The binder, an antibody Fv, covered a mostly helical surface of a RelE/StbE family addiction module toxin from Bacteroidales, where aromatic and aliphatic side chains lay among acidic and amide groups. All structures and binding effects described here were computed, and none was tested experimentally.

Target sequence: MRIVWTEQAQEDMDKIYAFWHLQNAQYAVKLYNSFINEAERLLSFPQIGQLENLLQHRSENFRSLVINEHNKLIYTVEGEDIVIHMVWDCRQNPKKLIKKV

Starting Fv: VH: EVQLQESGPSLVKPSQTLSLTCSVTGDSITNDGWSWIRKFPGNKLEYMGYIDSDGRTAYHPSLKSRISITRDTSKNQHYLQLSSVTTEDTATYYCANFLLNYWGEGTLVTVSA VL: DIVLTQSPATLSVTPGDSVSLSCRASQSVGVLLHWYQQKSHESPRLLIKYKTVLYSGIPSRFSGSGSGTDFTLSINSVETEDFGMYFCQQSSSLISTFGGGTKLEIK

Folding the sequences together gives this model.
């Protein structure tokens, strides 16, 4: 198993880092440790994230892994690959999630 | 595609101020932060400092008394000034965005009498 | 300052070999360790960010691993375009630091 971060997921991480670095650099460090370390849990437990209710109509079987109160990873299991499609801020309008995927 | 290009003098005398320009194309400089990095002879890289999207700066502590990073949003350029240079400031100078995923081509600056 | 120590200083290999480059931090940097390649007469090129995240457009023969203070860049089956300098960089402090580099050269 390996983790693959899509271009969109990497852009999401970059935007979150840029936002928090100026606001609270200590929190930005903590948050990024959490993103990478929690994603690595998927190597042992690829189905630990629940199926994403807002994307149930999609055939890809999107799952979400909650990182903290504000952030989750949206991913799929694609053979030997765990593909991270985006890093989502749960405070955003959920209709935007449906449209982005 | 974001592209960066450094420009400025290749030779500066000791005690003078080194002034470099980074010209950015492909995006507005207000959409990112911008960094200066230098590479000394012997392949040592030093992160000099940055200017954020709001114009706030942070500098390497060893350079804090001599460095200034500024920008001109109307020209889409940001600038490095390093005062009171010595021969130990001889290096290739790079501009980059805040996250260092886009780099300029670099410009060699020699400080010699 | 967080000191990053890269080893070896030079690594001589034949194309097709698989290699590992080491970066050790003087204190934990968490996942905020990044890898760059610099070929002769070129600017640095980002390869890996956040310890393990392969940057867009970088070949999958490159991978990153490690824990807090000990990091590895792996190249599976080195190609002729891979020869050059490799640097690690930490961003856990407000002002980043870089490692001293590893030169990957043809044997």
């Amino acid at each position: 198993m390996r983790i693959v971060w899509t271009e969109q997921a990497q852009e999401d991480m970059d935007k979150i880092y840029a936002f928090w670095h100026l606001q609270n650099a200590q929190y930005a460090v903590k948050l990024y440790n959490s993103f990478i370390n929690e994603a690595e849990r998927l190597l042992s437990f690829p189905q630990i994230g629940q199926l994403e209710n807002l994307l149930q109509h999609r055939s890809e079987n999107f799952r979400s892994l909650v990182i903290n109160e504000h952030n989750k990873l949206i991913y799929t299991v694609e053979g030997e690959d765990i593909v991270i499609h985006m890093v989502w801020d749960c405070r955003q309008n959920p209709k935007k999630l449906i449209k982005k995927v | 595609e974001v592209q960066l290009q450094e420009s400025g003098p290749s030779l500066v005398k000791p005690s003078q101020t080194l002034s470099l320009t980074c010209s950015v194309t492909g995006d507005s400089i207000t959409n990112d932060g911008w960094s200066w990095i230098r590479k000394f002879p012997g392949n040592k890289l030093e992160y000099m400092g940055y200017i954020d999207s709001d114009g706030r700066t942070a500098y390497h502590p060893s350079l804090k008394s001599r460095i200034s990073i500024t920008r001109d949003t109307s020209k889409n350029q940001h600038y490095l000034q390093l005062s009171s240079v010595t021969t130990e400031d001889t290096a290739t100078y790079y501009c980059a965005n805040f996250l260092l995923n886009y780099w300029g081509e670099g410009t060699l600056v020699t400080v010699s009498a | 300052d967080i000191v990053l120590t890269q080893s070896p200083a030079t690594l001589s290999v034949t194309p097709g070999d698989s290699v590992s480059l080491s970066c050790r931090a003087s204190q934990s940097v968490g996942v905020l360790l990044h890898w760059y390649q610099q070929k002769s007469h070129e600017s640095p090129r980002l390869l890996i960010k956040y310890k393990t995240v392969l940057y867009s457009g970088i070949p999958s023969r490159f991978s990153g691993s490690g824990s807090g203070t000990d990091f590895t860049l792996s190249i599976n089956s080195v190609e002729t375009e891979d020869f050059g300098m490799y640097f690690c960089q930490q961003s856990s402090s407000l002002i980043s630091t870089f490692g001293g580099g590893t030169k990957l050269e043809i044997k």

Heavy chain (HC) and light chain (LC) residues were numbered sequentially along each chain, not by an antibody scheme. Each mutant was built on and compared with the reference, the best design up to that point, initially the starting Fv.

LC K49N had a strongly negative predicted effect. The framework lysine had formed a salt bridge with target D14, and the mutant could not be placed reliably on the target. Asparagine is shorter and uncharged, so loss of that ion pair was the likely cause.

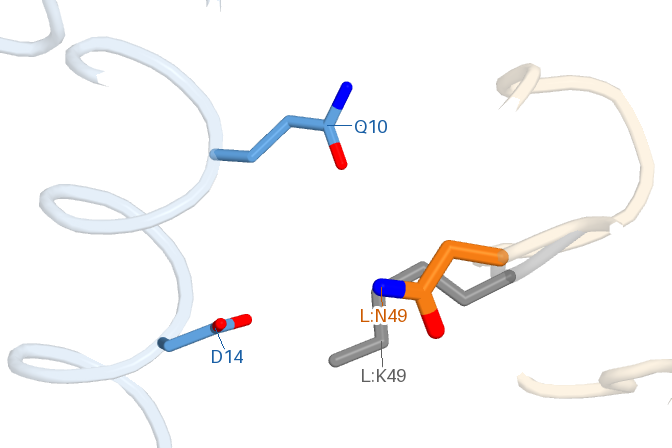
LC K49N near target Q10 and D14, with the old side chain in gray, the new one in orange and target residues in blue. Each close-up shows one of several predicted models, with close polar atoms joined by dashes; a bond that most other predictions lack is treated as absent in the text.

HC Y50R with LC G30N/L32K gave a much poorer predicted binder, with no dependable binding mode. HC Y50 and LC G30 had only grazed the target, whereas LC L32 had packed against target V29 and Y32. A charge on that hydrophobic patch was plausibly costly, although the three mutations were not separated.

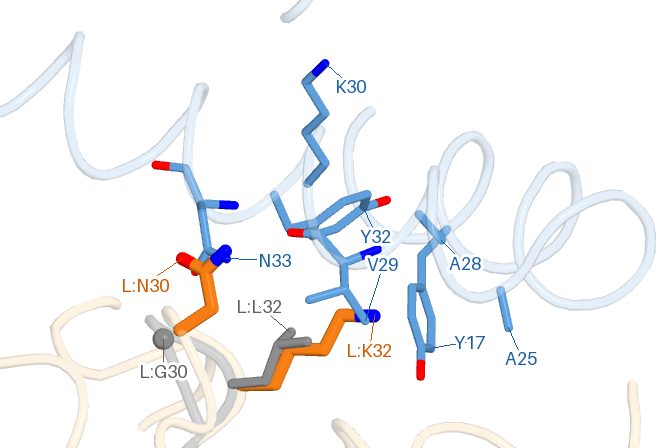
LC G30N/L32K laid onto the reference pose, with target residues including Y17, V29, Y32 and N33.

For HC F98D with LC G30R, the predicted effect was strongly negative, and the docking was again uncertain. HC F98 had rested on target Y17 and H21, rings that a small carboxylate would cover poorly. The bulky arginine, replacing a glycine at the edge of target N33, may also have contributed.

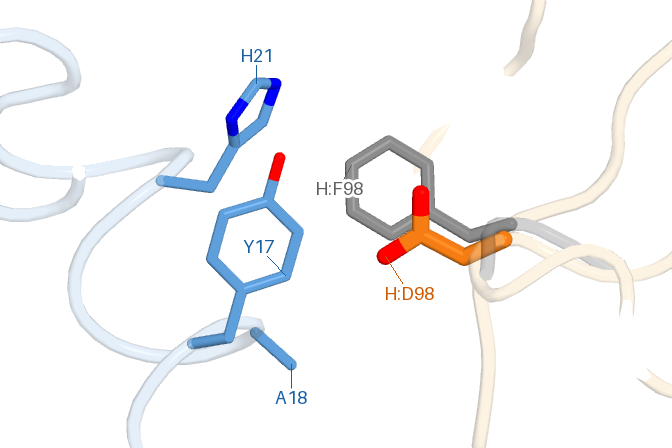
HC F98D laid onto the reference pose, beside target Y17, A18 and H21.

LC Y50F/L54F left predicted binding about unchanged and was not retained. LC F50 kept the packing on target Y32 and I36 but lost M13, while small contact gains appeared around target H21 and L22. LC position 54 still hydrogen-bonded to target Q10 through its backbone, an interaction that needs no particular side chain.

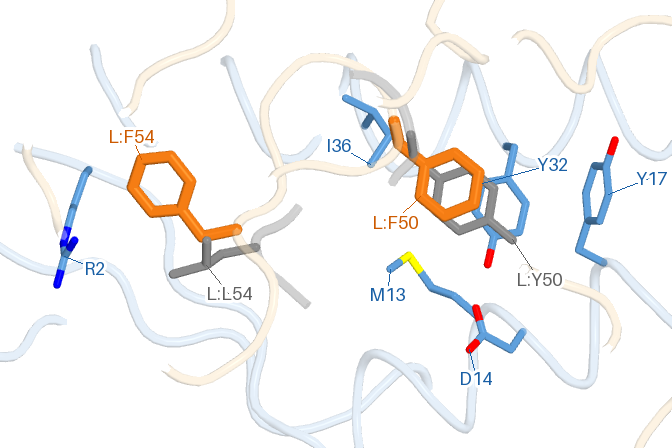
LC Y50F/L54F with target residues including M13, D14, Y32 and I36.

LC S92A was a better predicted binder and became the reference. The serine had skimmed target V29, and the alanine lay lightly against Y17, A25 and V29, largely nonpolar surroundings that may have suited a methyl group better than a hydroxyl. LC L94 also gained a backbone hydrogen bond to target H21, and HC Y50 and R56 gained packing on target H21 and L22, respectively, as HC D52 lost it.

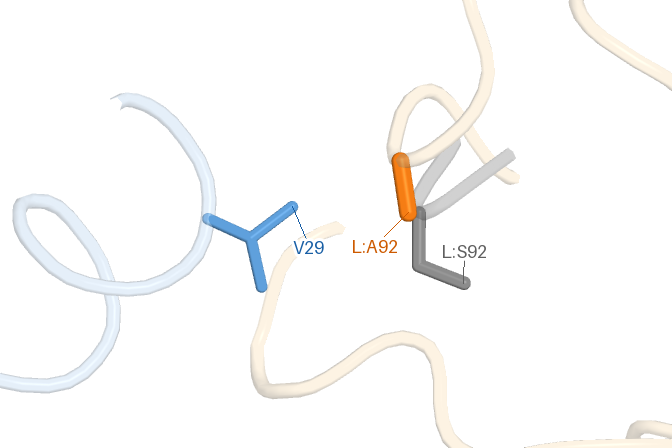
LC S92A next to target V29.

The predicted effect of HC L99M/N101Y was negative. HC M99 packed on target D14 and Y17 as the leucine had, and HC Y101 kept the asparagine's hydrogen bond to D14 while adding packing. However, the salt bridge from LC K49 to target D14 disappeared, suggesting that extra bulk had disturbed it.

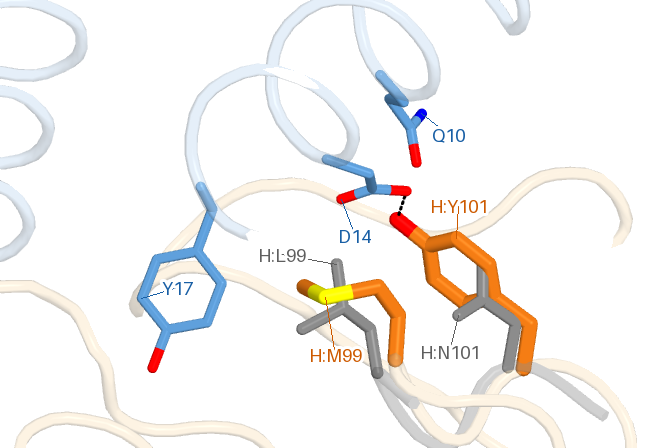
HC L99M/N101Y with target Q10, D14 and Y17.

LC L32I/K51R had a positive predicted effect, and both mutations were carried forward. LC I32 preserved the packing on target Y17, V29 and Y32. LC R51 kept the salt bridge to target E40 and added a hydrogen bond to N37, as a guanidinium group can engage several acceptors. LC T52 also gained a bond to target E40, so a richer polar network may have outweighed the lost packing of HC F98 on target Y17.

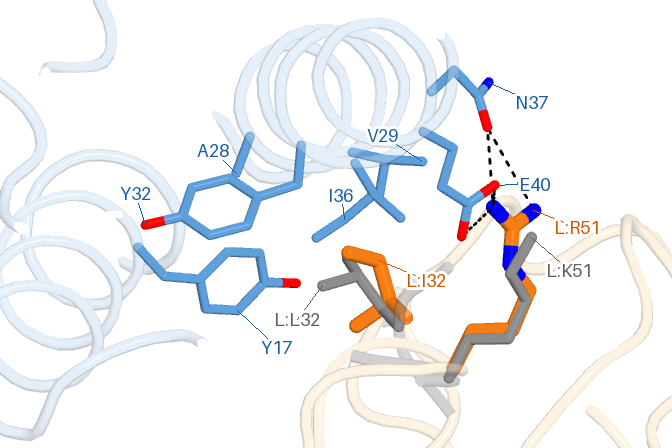
LC L32I/K51R with target residues including V29, Y32, N37 and E40.

Combining HC Y50R with LC Y50Q produced a far poorer predicted binder. The HC arginine gave up the tyrosine's packing on target L22. The LC glutamine still met target Y32 and I36 but lost M13 and a hydrogen bond to D14, and HC N101 also released target D14. Losing either aromatic ring could have contributed.

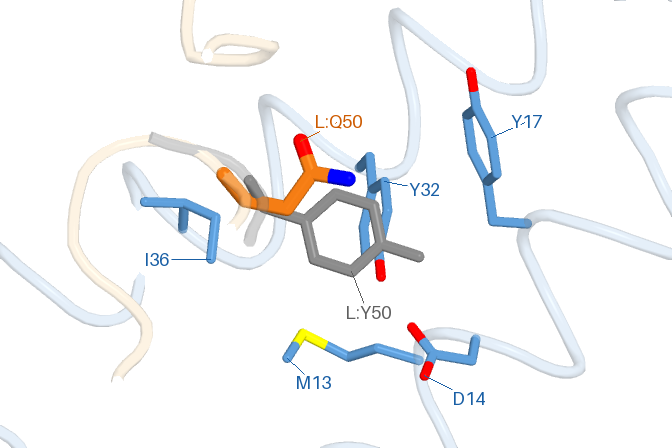
LC Y50Q with target M13, D14, Y17, Y32 and I36.

LC V53I alone had a large negative predicted effect. The isoleucine kept the valine's contacts with target W5 and Q10 and reached I36, but LC Y50 lost target M13 and I36, and LC R51 lost its bond to target N37. In this background, one added methylene apparently unsettled its neighbors.

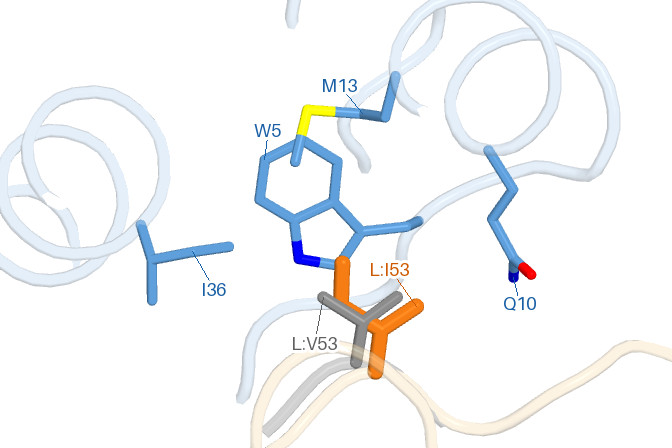
LC V53I among target W5, Q10, M13 and I36.

With LC Y55W/S91Y the predicted effect was positive, and this mutant became the reference. LC Y55 had only brushed target Q10, whereas the larger tryptophan packed on Q10 and D14. LC Y91 retained backbone hydrogen bonds to target Y17 and H21 and added packing on H21. Elsewhere, LC S56 gained bonds to target E7 and Q10, and HC L99 reached target A18. Both rings probably covered underused surface, though their separate contributions were unknown.

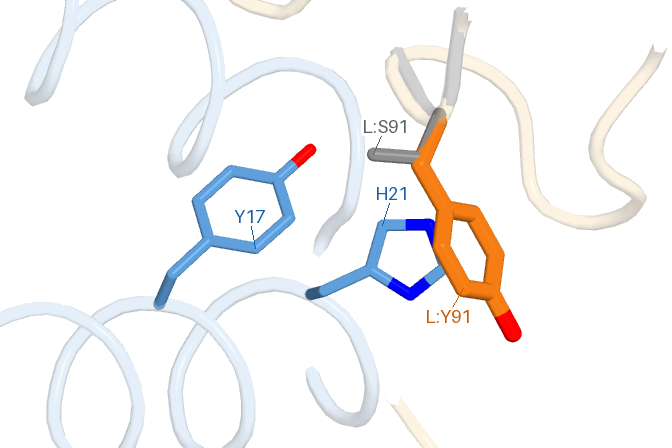
LC S91Y beside target Y17 and H21.

LC I32H/Y50I was a much poorer predicted binder and yielded no trustworthy model of the complex. Both original residues had packed on target Y17 and Y32, and LC Y50 had also contacted target M13 and I36 and bonded to D14. A polar imidazole and the removal of the tyrosine ring presumably disrupted this shared hydrophobic center.

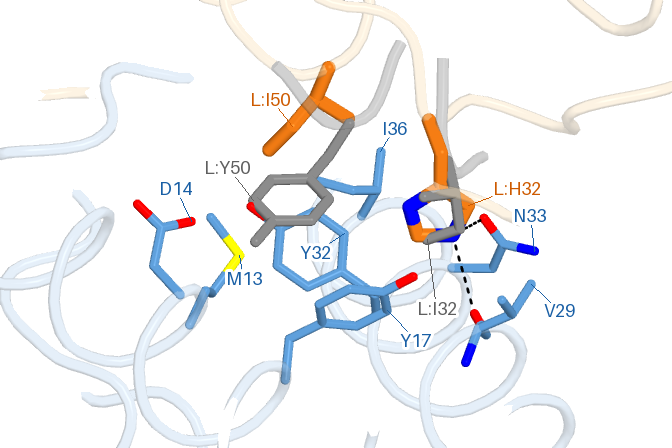
LC I32H/Y50I with target residues including M13, Y17, V29, Y32 and I36.

A strongly negative predicted effect followed HC N101Y with LC V53Y. HC Y101 again bonded to and packed on target D14, but HC L99 lost target Y17. LC Y53 touched only target W5, where valine had also reached M13, suggesting that the ring was too large for this recess.

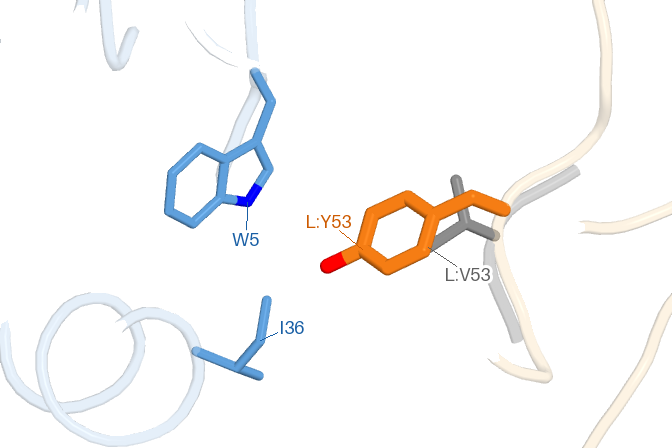
LC V53Y near target W5 and I36, with the reference binder laid onto the mutant pose.

LC G30N/I32Y was a considerably poorer predicted binder. LC N30 added packing on target N33, but LC Y32 kept only target Y17, losing V29 and Y32. HC F98, HC L99 and LC Y50 also shed contacts, consistent with a bulky ring shifting the Fv.

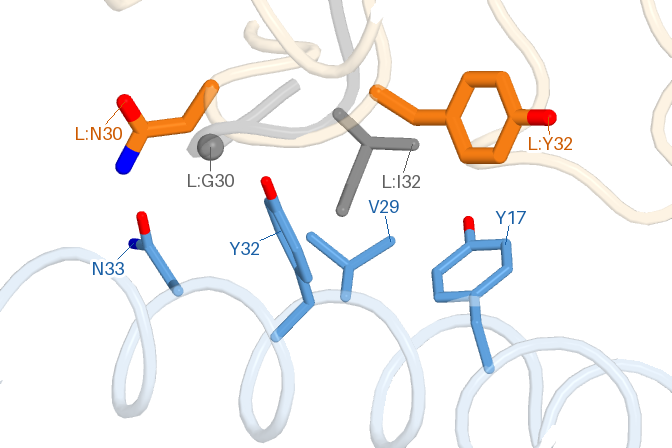
LC G30N/I32Y with target Y17, V29, Y32 and N33.

For HC L99H with LC V31T, the predicted effect was sharply negative, and the binding geometry was unresolved. HC L99 had packed on target D14, Y17 and A18. LC V31 had packed on target Y32, N33 and I36, with a backbone bond to N33. Both mutations introduced polarity into aliphatic contacts, and either could have been responsible.

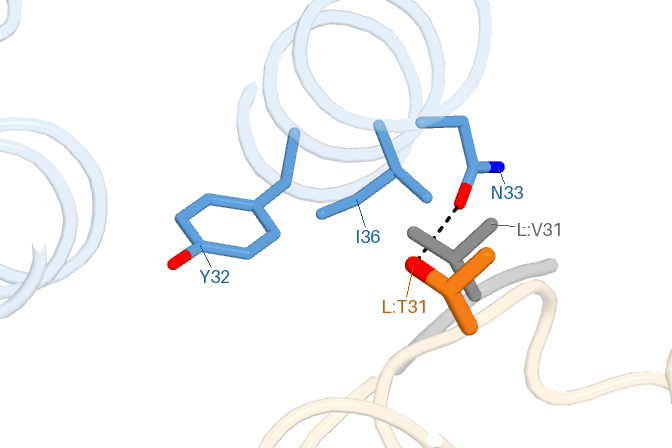
LC V31T beside target Y32, N33 and I36.

HC F98L with LC T52S/V53I gave a better predicted binder, and all three mutations were adopted. HC L98 made only slight contact with target A18 and L22, where phenylalanine had packed, and LC S52 kept the hydrogen bond to target E40. LC I53 added target I36 to W5 and M13, this time without costing its neighbors any contacts. The smaller adjacent serine or the LC W55/Y91 background may have accommodated it, but the contacts did not establish why the outcome differed from that of V53I alone.

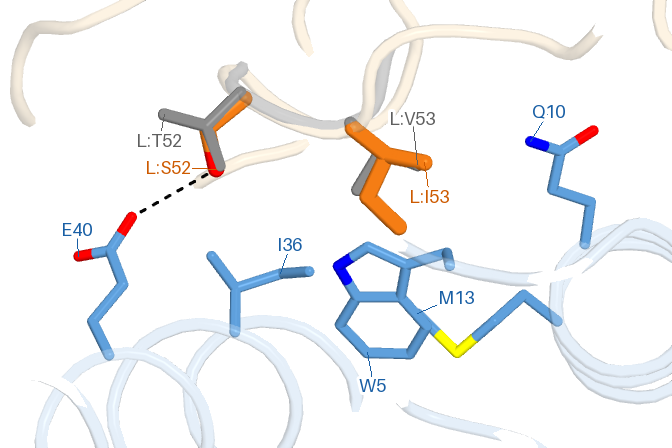
LC T52S/V53I with target W5, Q10, M13, I36 and E40.

The predicted effect of LC I32Y/S56Q was strongly negative. Tyrosine at LC position 32 again lost target V29 and Y32, and LC Y50 lost target Y17 and I36. LC Q56 still packed on target E7 but lacked the serine's hydrogen bonds to E7 and Q10. Both larger side chains appeared to fit poorly.

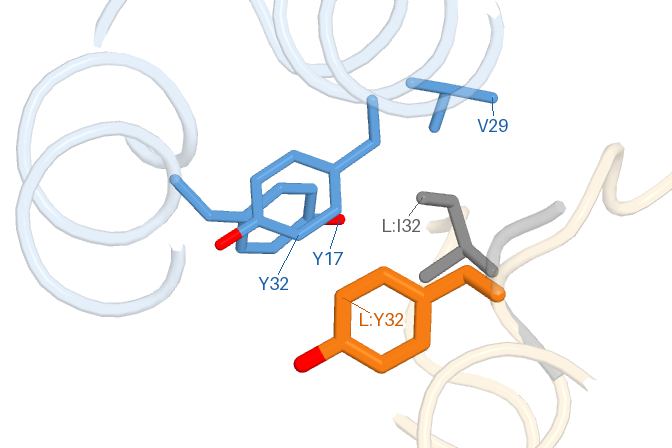
LC I32Y with target Y17, V29 and Y32.

The best design overall carried HC F98L and LC L32I/K51R/T52S/V53I/Y55W/S91Y/S92A. It was a far better predicted binder than the starting Fv, and its interface was modeled with confidence.

Final Fv: VH: EVQLQESGPSLVKPSQTLSLTCSVTGDSITNDGWSWIRKFPGNKLEYMGYIDSDGRTAYHPSLKSRISITRDTSKNQHYLQLSSVTTEDTATYYCANLLLNYWGEGTLVTVSA VL: DIVLTQSPATLSVTPGDSVSLSCRASQSVGVILHWYQQKSHESPRLLIKYRSILWSGIPSRFSGSGSGTDFTLSINSVETEDFGMYFCQQYASLISTFGGGTKLEIK

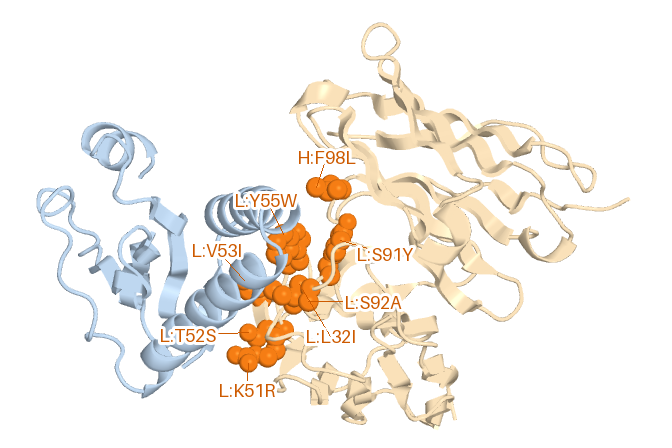
The final complex, with the target in pale blue, the binder in pale orange and side chains that differ from the start as orange spheres.

Taken together, the predictions favored a hydrophobic center over target M13, Y17, V29, Y32 and I36, supplied by compact aliphatic residues at LC 31 and 32 and an aromatic ring at LC 50. HC L99 extended this packing to target D14 and A18. LC 53 suited valine or, depending on background, isoleucine against target W5. Toward the edges, the favored residues were LC W55 on target Q10 and D14, LC Y91 on target H21, HC Y50 on target L22 and a small alanine at LC 92.

The target's acidic residues were best met by cations and hydrogen-bond donors: LC K49 and HC N101 at D14, LC R51 and S52 at E40, and LC S56 at E7. The predictions argued against removing the LC K49 charge and, from combined mutations only, against polar or charged residues in the hydrophobic center and tyrosine at LC 32, LC 53 or HC 101. An added contact tended not to help when neighboring residues lost theirs.